The starting design is a 124-residue nanobody (VHH) modelled against a BolA/IbaG family iron-sulfur metabolism protein, or possibly one domain of it. All the structures here are computer-generated, and the effects on binding are predictions made from them, not measurements. Residues are numbered sequentially along each chain, without an antibody numbering scheme.

Target: MTPVEITALIRRALPDAHVEAFDRTGTHDHYNLKIISKGFAGLAPLDRHRLVYKALGEALDDGRLHAVELITQTPDVM

Starting nanobody: QVQLVESGGGLVQTGDSLRLSCAASGRTSDLRAMGWFRQAPGKERELVAAIRLKNGRIYYADFAKGRFTISRDNAKNMLYLRMSSLKPEDTAVYYCAAADYSINPEYSELYDYWGQGTQVTVSS

CDR3 lies along a helical face of the target. The binder's Tyr101 rests against target Arg50, Tyr53 and Lys54 and hydrogen-bonds to Arg50, which also forms a salt bridge with binder Asp112. Binder Ser102 sits by target Gly57 and Leu60 and hydrogen-bonds to Asp61. Binder Asn104 and Leu110 touch target Tyr53, while Asn104 and Tyr107 reach a target strand at Val68 and Glu69, respectively.

From CDR1, the binder's Arg32 pairs with target Asp61. In CDR2, Arg52 leans on target Leu60, Lys54 on Asp61, and Arg57 and Tyr59 on His66. Each swap below is made in the binder and compared with the baseline, meaning the best design up to that point.

Ile103Gly leaves predicted affinity about where it was. The CDR3 isoleucine only grazes target Tyr53, and glycine has similarly faint contact with Tyr53 and Leu60, so the side chain seems to offer little to lose. Next door, binder Ser102 gives up its contacts with target Gly57. The starting design remains the baseline.

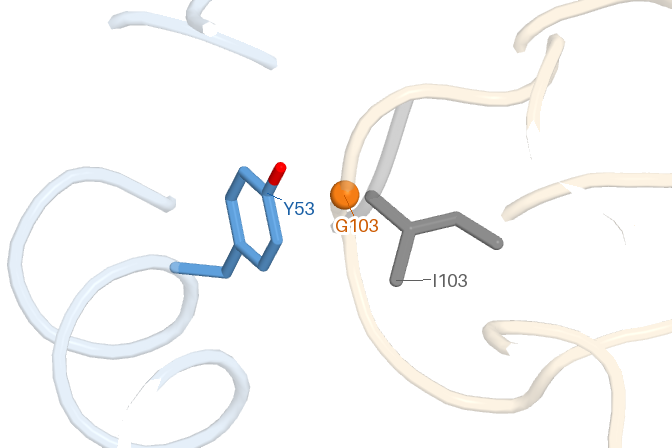
Ile103Gly beside target Tyr53, with the old side chain in gray, the new one in orange and target residues in blue. In every panel, a dashed line is a polar contact in that particular model; the discussion ignores those that don't recur across predictions.

Ala33Val, in CDR1, outperforms the starting design in silico and becomes the baseline. Neither residue keeps steady contact with the target, so the effect is presumably indirect, perhaps from the larger, branched side chain shifting how the loops sit. Binder Asn55 gains a hydrogen bond to the backbone of target Leu60, and binder Leu110 now reaches Leu46. There are costs too: Tyr101 loses its hydrogen bond to target Arg50, Ser102 comes away from Gly57, and binder Glu106 moves near the like-charged target Glu69.

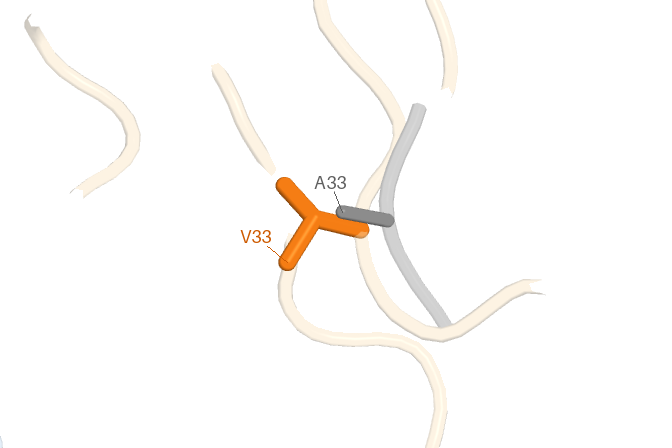
Ala33Val, with no target residue close enough to be drawn.

Ser102Val is expected to reduce affinity sharply. In the baseline, this CDR3 serine fits against target Leu60 and hydrogen-bonds to Asp61. Valine has no hydroxyl and adds branched bulk, either of which could be the trouble. The variant yields no reliable binding pose, so its contacts can't settle the matter.

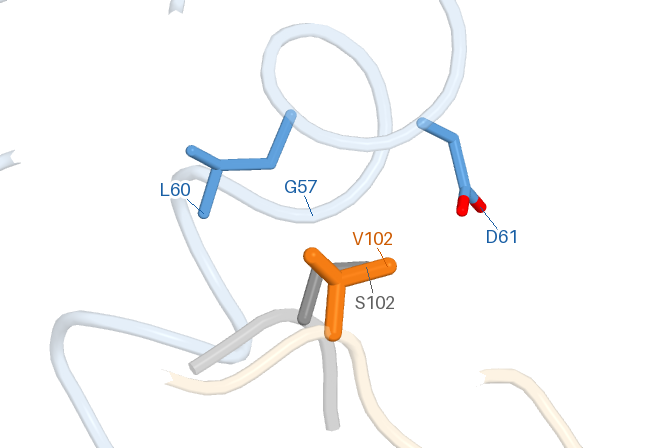
Ser102Val with target Gly57, Leu60 and Asp61.

Ser102Asp underperforms badly in silico, and its placement on the target is also uncertain. Aspartate is polar, but it would replace a hydrogen-bond donor with a negative charge right beside target Asp61. Repulsion between the carboxylates is a reasonable guess.

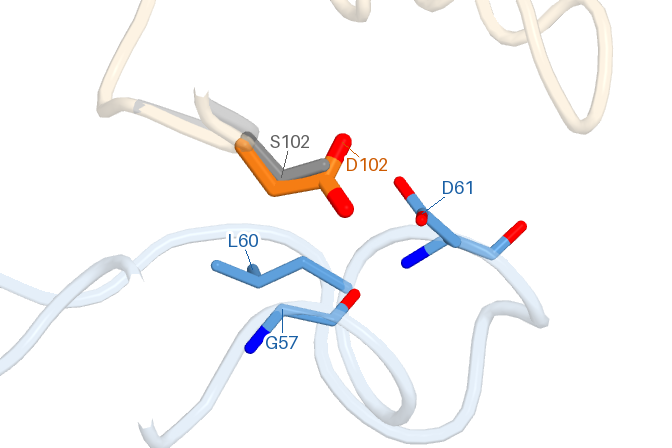
Ser102Asp laid onto the earlier design's pose, with target Gly57, Leu60 and Asp61.

With Arg32Tyr, a large drop in affinity is expected. The CDR1 arginine forms a salt bridge with target Asp61, something a neutral aromatic ring cannot do. No dependable pose emerges for the variant, which suggests that the charge pair may help position the nanobody.

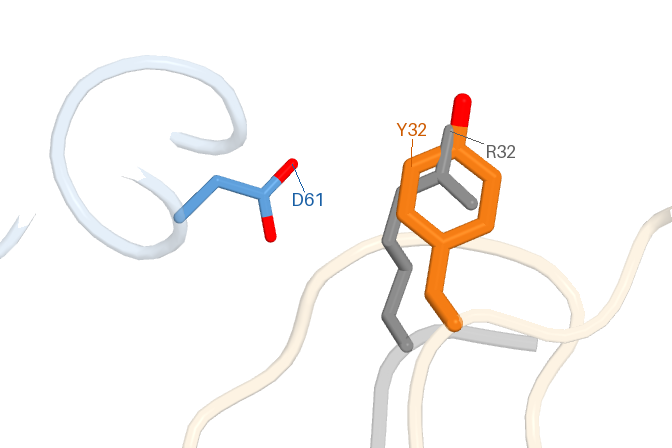
Arg32Tyr next to target Asp61.

Arg57Asn performs on a par with the baseline in silico and is not kept. The CDR2 arginine both touches and hydrogen-bonds to target His66, in a loop. Asparagine keeps the touch without the bond, and binder Tyr59 settles against the same histidine. The long, charged side chain appears dispensable here.

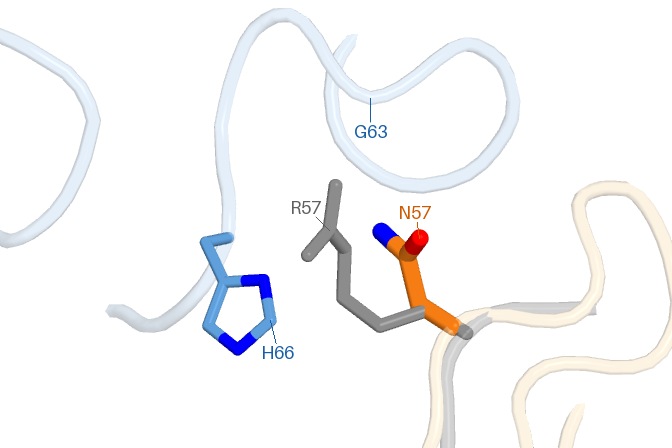
Arg57Asn near target Gly63 and His66.

Ser102Gly is expected to reduce affinity. Serine's contact with target Leu60 and hydrogen bond to Asp61 give way to glancing contacts with Tyr53, Gly57, Leu60 and Asp61. Binder Tyr59 gains contact with target His66, but the Asn55 bond to Leu60 and the Leu110 contact with Leu46 disappear. Taken with valine and aspartate, this suggests that being small is not enough, and that the site suits a compact, neutral hydrogen-bond donor.

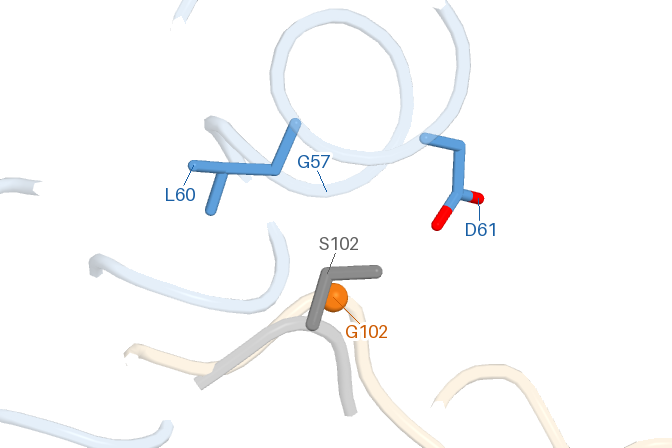
Ser102Gly with target Gly57, Leu60 and Asp61.

Ile103Gly, now on the Val33 background, is expected to enhance affinity, and it joins the baseline. Position 103 only brushes target Tyr53, before and after. What changes is binder Tyr101, which recovers its hydrogen bond to target Arg50 and its contact with Tyr53. Glycine may give CDR3 the freedom to seat that ring better. The same swap made no difference in the starting design, where Tyr101 already had those contacts, so a swap's value can depend on its background.

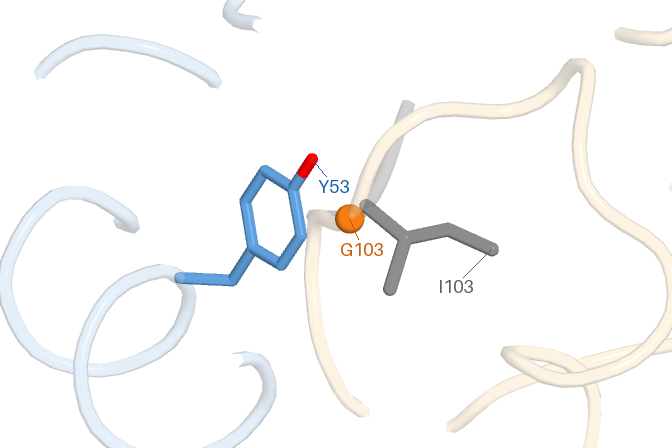
Ile103Gly on the Val33 background, beside target Tyr53.

Asp112Gln falls far below the baseline in silico. The aspartate, late in CDR3, forms a salt bridge with target Arg50, whereas glutamine finds no lasting partner on the target. Its amide could in principle accept a hydrogen bond from the arginine, so the likely lesson is that this spot needs the negative charge, or aspartate's shorter reach along with it.

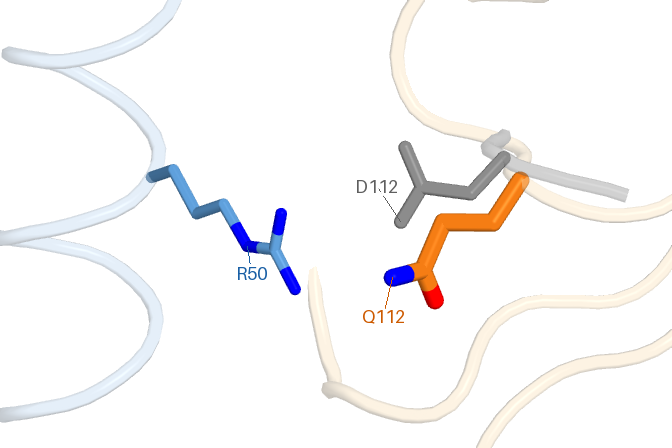
Asp112Gln next to target Arg50.

For Tyr107Gly, the expectation is reduced affinity. The CDR3 tyrosine lies against target Glu69 and hydrogen-bonds to it, while glycine makes no consistent contact. Binder Asn104 also loses its bond to the backbone of target Val68. The loop seems to give up its hold on the strand with nothing in exchange.

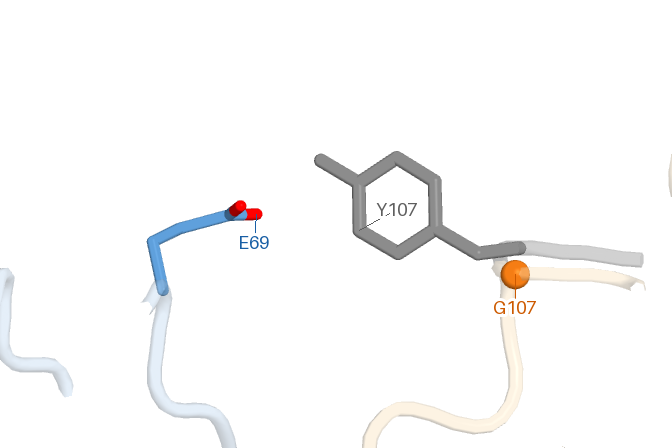
Tyr107Gly beside target Glu69.

Tyr101Trp underperforms the baseline in silico. Tryptophan covers the same target residues as tyrosine (Arg50, Tyr53 and Lys54), but the hydrogen bond to Arg50 is gone. A tyrosine hydroxyl can accept a bond from arginine, whereas the indole NH is a donor. The larger ring apparently doesn't make up for that.

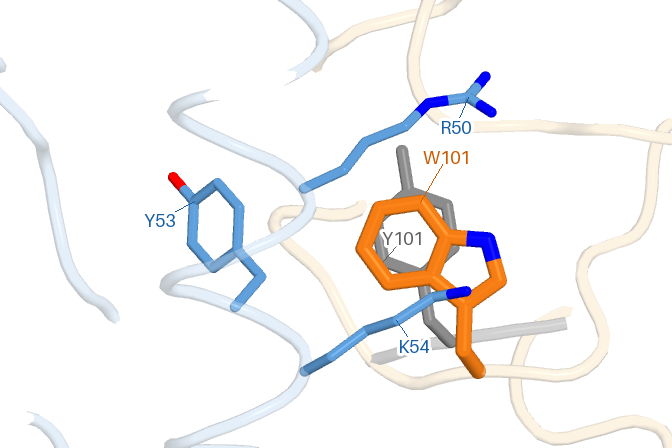
Tyr101Trp against target Arg50, Tyr53 and Lys54.

Tyr107Arg is expected to enhance affinity by a wide margin and is carried forward with Val33 and Gly103. You might assume the arginine pairs with target Glu69, the tyrosine's partner, but in the model it lies against His49 on the helix and hydrogen-bonds there. Binder Asn104 loses its bond to the Val68 backbone, just as it did with glycine at 107. The difference is plausibly that arginine, long and flexible with donors at its tip, finds a new foothold.

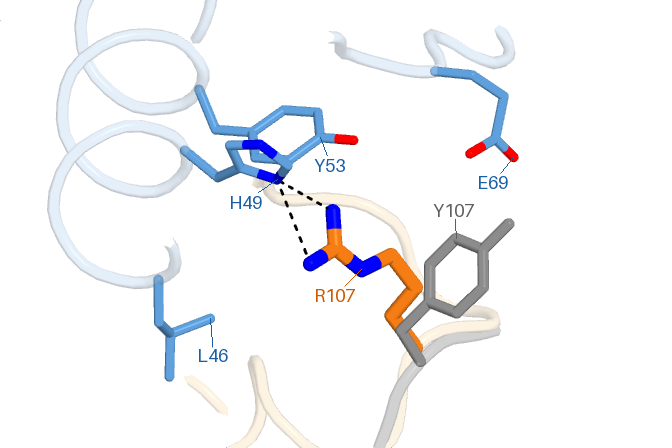
Tyr107Arg among target Leu46, His49, Tyr53 and Glu69.

Arg52Lys underperforms heavily in silico. In this baseline, the CDR2 arginine rests on target Leu60 and hydrogen-bonds to the backbone of His66. Lysine keeps the charge but bonds to the Leu60 backbone instead. Binder Asn55 loses its own bond to that backbone, Tyr59 loses its bond to the His66 backbone, and Arg107 no longer lies against His49. The reach and flat shape of the guanidinium group seem to matter beyond its charge.

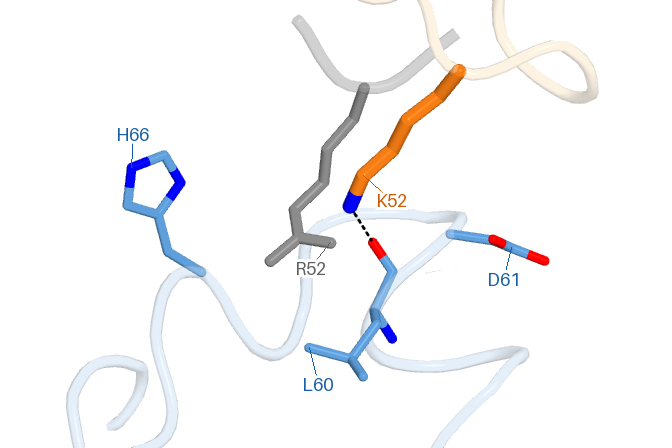
Arg52Lys with target Leu60, Asp61 and His66.

On the current baseline, Arg57Asn again brings no clear change in expected affinity, so arginine stays. This time asparagine preserves both the contact and the hydrogen bond with target His66. Binder Tyr59 gains contact with that histidine, while Arg107 loses its close fit against His49. Either polar side chain seems able to do the job at position 57.

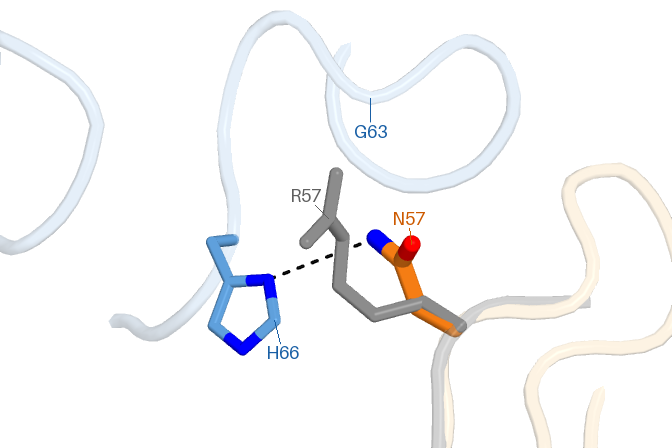
Arg57Asn in the Arg107 design, near target Gly63 and His66.

Reduced affinity is expected from Arg32Asn. Asparagine still reaches target Asp61, but with a neutral hydrogen bond in place of the salt bridge, and binder Tyr101 slips off target Tyr53. Alongside the tyrosine result, this points to a preference for a positive charge facing Asp61.

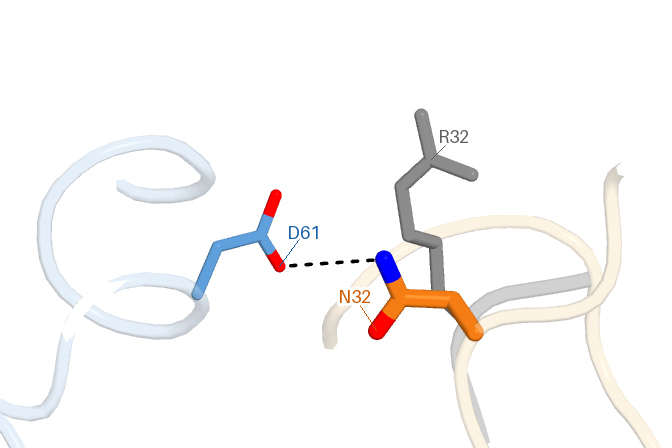
Arg32Asn next to target Asp61.

Leu110Ile is expected to reduce affinity substantially. The CDR3 leucine spans target Leu46 and Tyr53, a hydrophobic patch, while isoleucine only skims Tyr53. The two are isomers, but isoleucine branches closer to the backbone and probably fits the patch less well. Binder Arg107 also leaves target His49 for a salt bridge with Glu69. That new charge pair does not rescue the design.

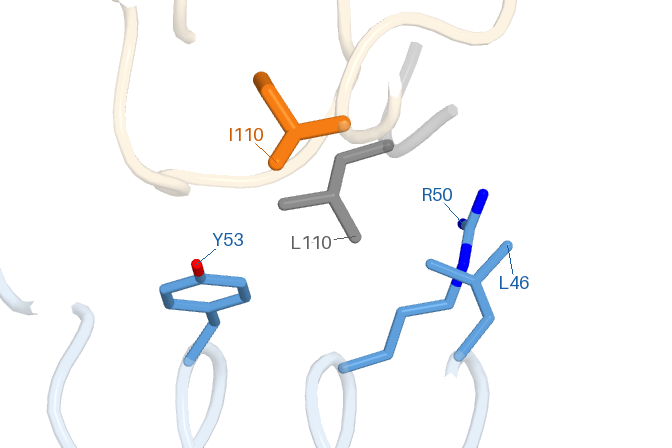
Leu110Ile with target Leu46, Arg50 and Tyr53.

Tyr59Ile comes out roughly level with the baseline in silico and is not adopted. The CDR2 tyrosine hydrogen-bonds to the backbone of target His66, while isoleucine has no stable contact with the target. Binder Arg107 also stops lying against His49. The contacts don't explain why these losses cost so little, but the tyrosine looks optional.

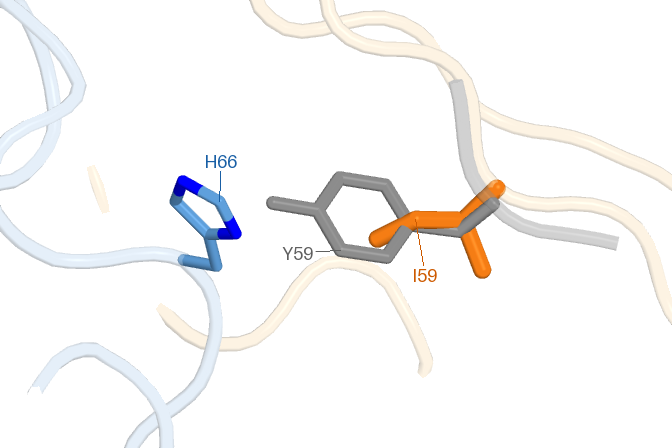
Tyr59Ile near target His66.

Arg52Ile is expected to cause a steep loss of affinity, and the variant cannot be placed on the target with confidence. Isoleucine might seem a fair partner for target Leu60, but it is short and cannot donate the side-chain hydrogen bond that arginine makes to the His66 backbone. Given the lysine result, the position probably needs arginine's combination of nonpolar surface and far-reaching donors.

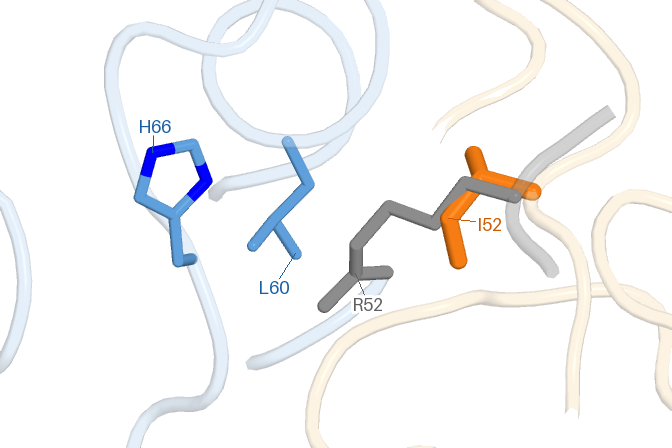
Arg52Ile with target Leu60 and His66.

Leu110Met underperforms in silico. Methionine holds on to target Tyr53 but misses Leu46, and binder Arg107 loses its snug contact with His49. Both replacements for this leucine are hydrophobic and both lose Leu46, which suggests that shape is what lets it cover the whole patch.

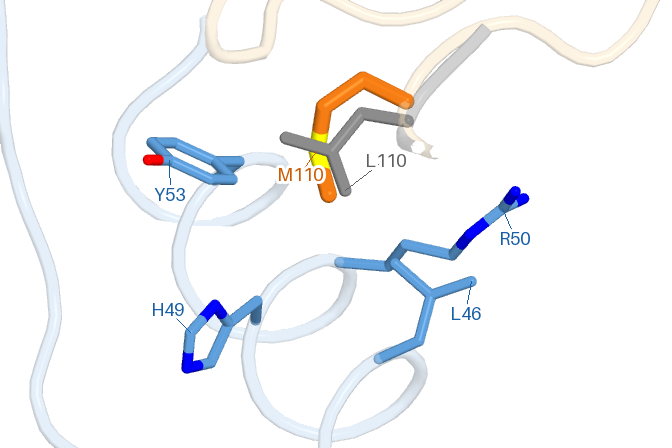
Leu110Met among target Leu46, His49, Arg50 and Tyr53.

The best design overall is Ala33Val + Ile103Gly + Tyr107Arg. It far outperforms the starting nanobody in silico, and its interface is predicted with confidence.

Final nanobody: QVQLVESGGGLVQTGDSLRLSCAASGRTSDLRVMGWFRQAPGKERELVAAIRLKNGRIYYADFAKGRFTISRDNAKNMLYLRMSSLKPEDTAVYYCAAADYSGNPERSELYDYWGQGTQVTVSS

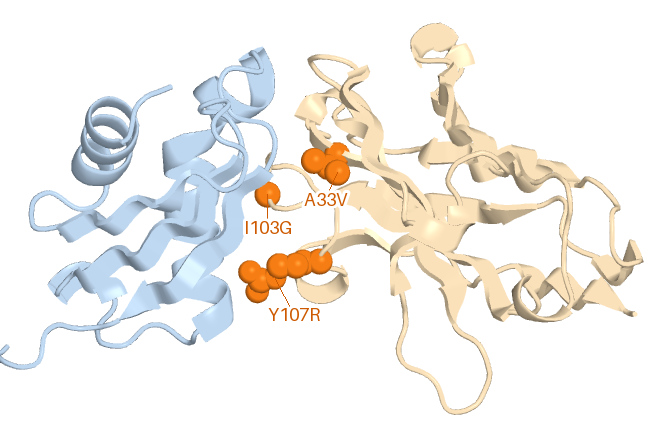
The whole final complex, with the target in pale blue, the binder in pale orange and the side chains that differ from the start as orange spheres.

For this target, the predictions favor complementary charges at either end of the helical face: binder Arg32 against target Asp61, and binder Asp112 against target Arg50. Between them, they favor Tyr101, whose ring covers target Arg50, Tyr53 and Lys54 while it hydrogen-bonds to Arg50, and Ser102, a small neutral donor beside Leu60 and Asp61. They also call for leucine at 110 to span target Leu46 and Tyr53, arginine at 107 to reach His49, and arginine at 52 to link Leu60 with the His66 backbone.

Val33 and, in its company, Gly103 appear to help indirectly, while binder positions 57 and 59 tolerate the replacements tried. The predictions argue against neutralizing either charge pair, putting valine, aspartate or glycine at 102, or stripping the side chain from 107. They also warn against trusting conservative-looking swaps at the main contacts, since lysine at 52, tryptophan at 101, and isoleucine or methionine at 110 are all expected to reduce affinity.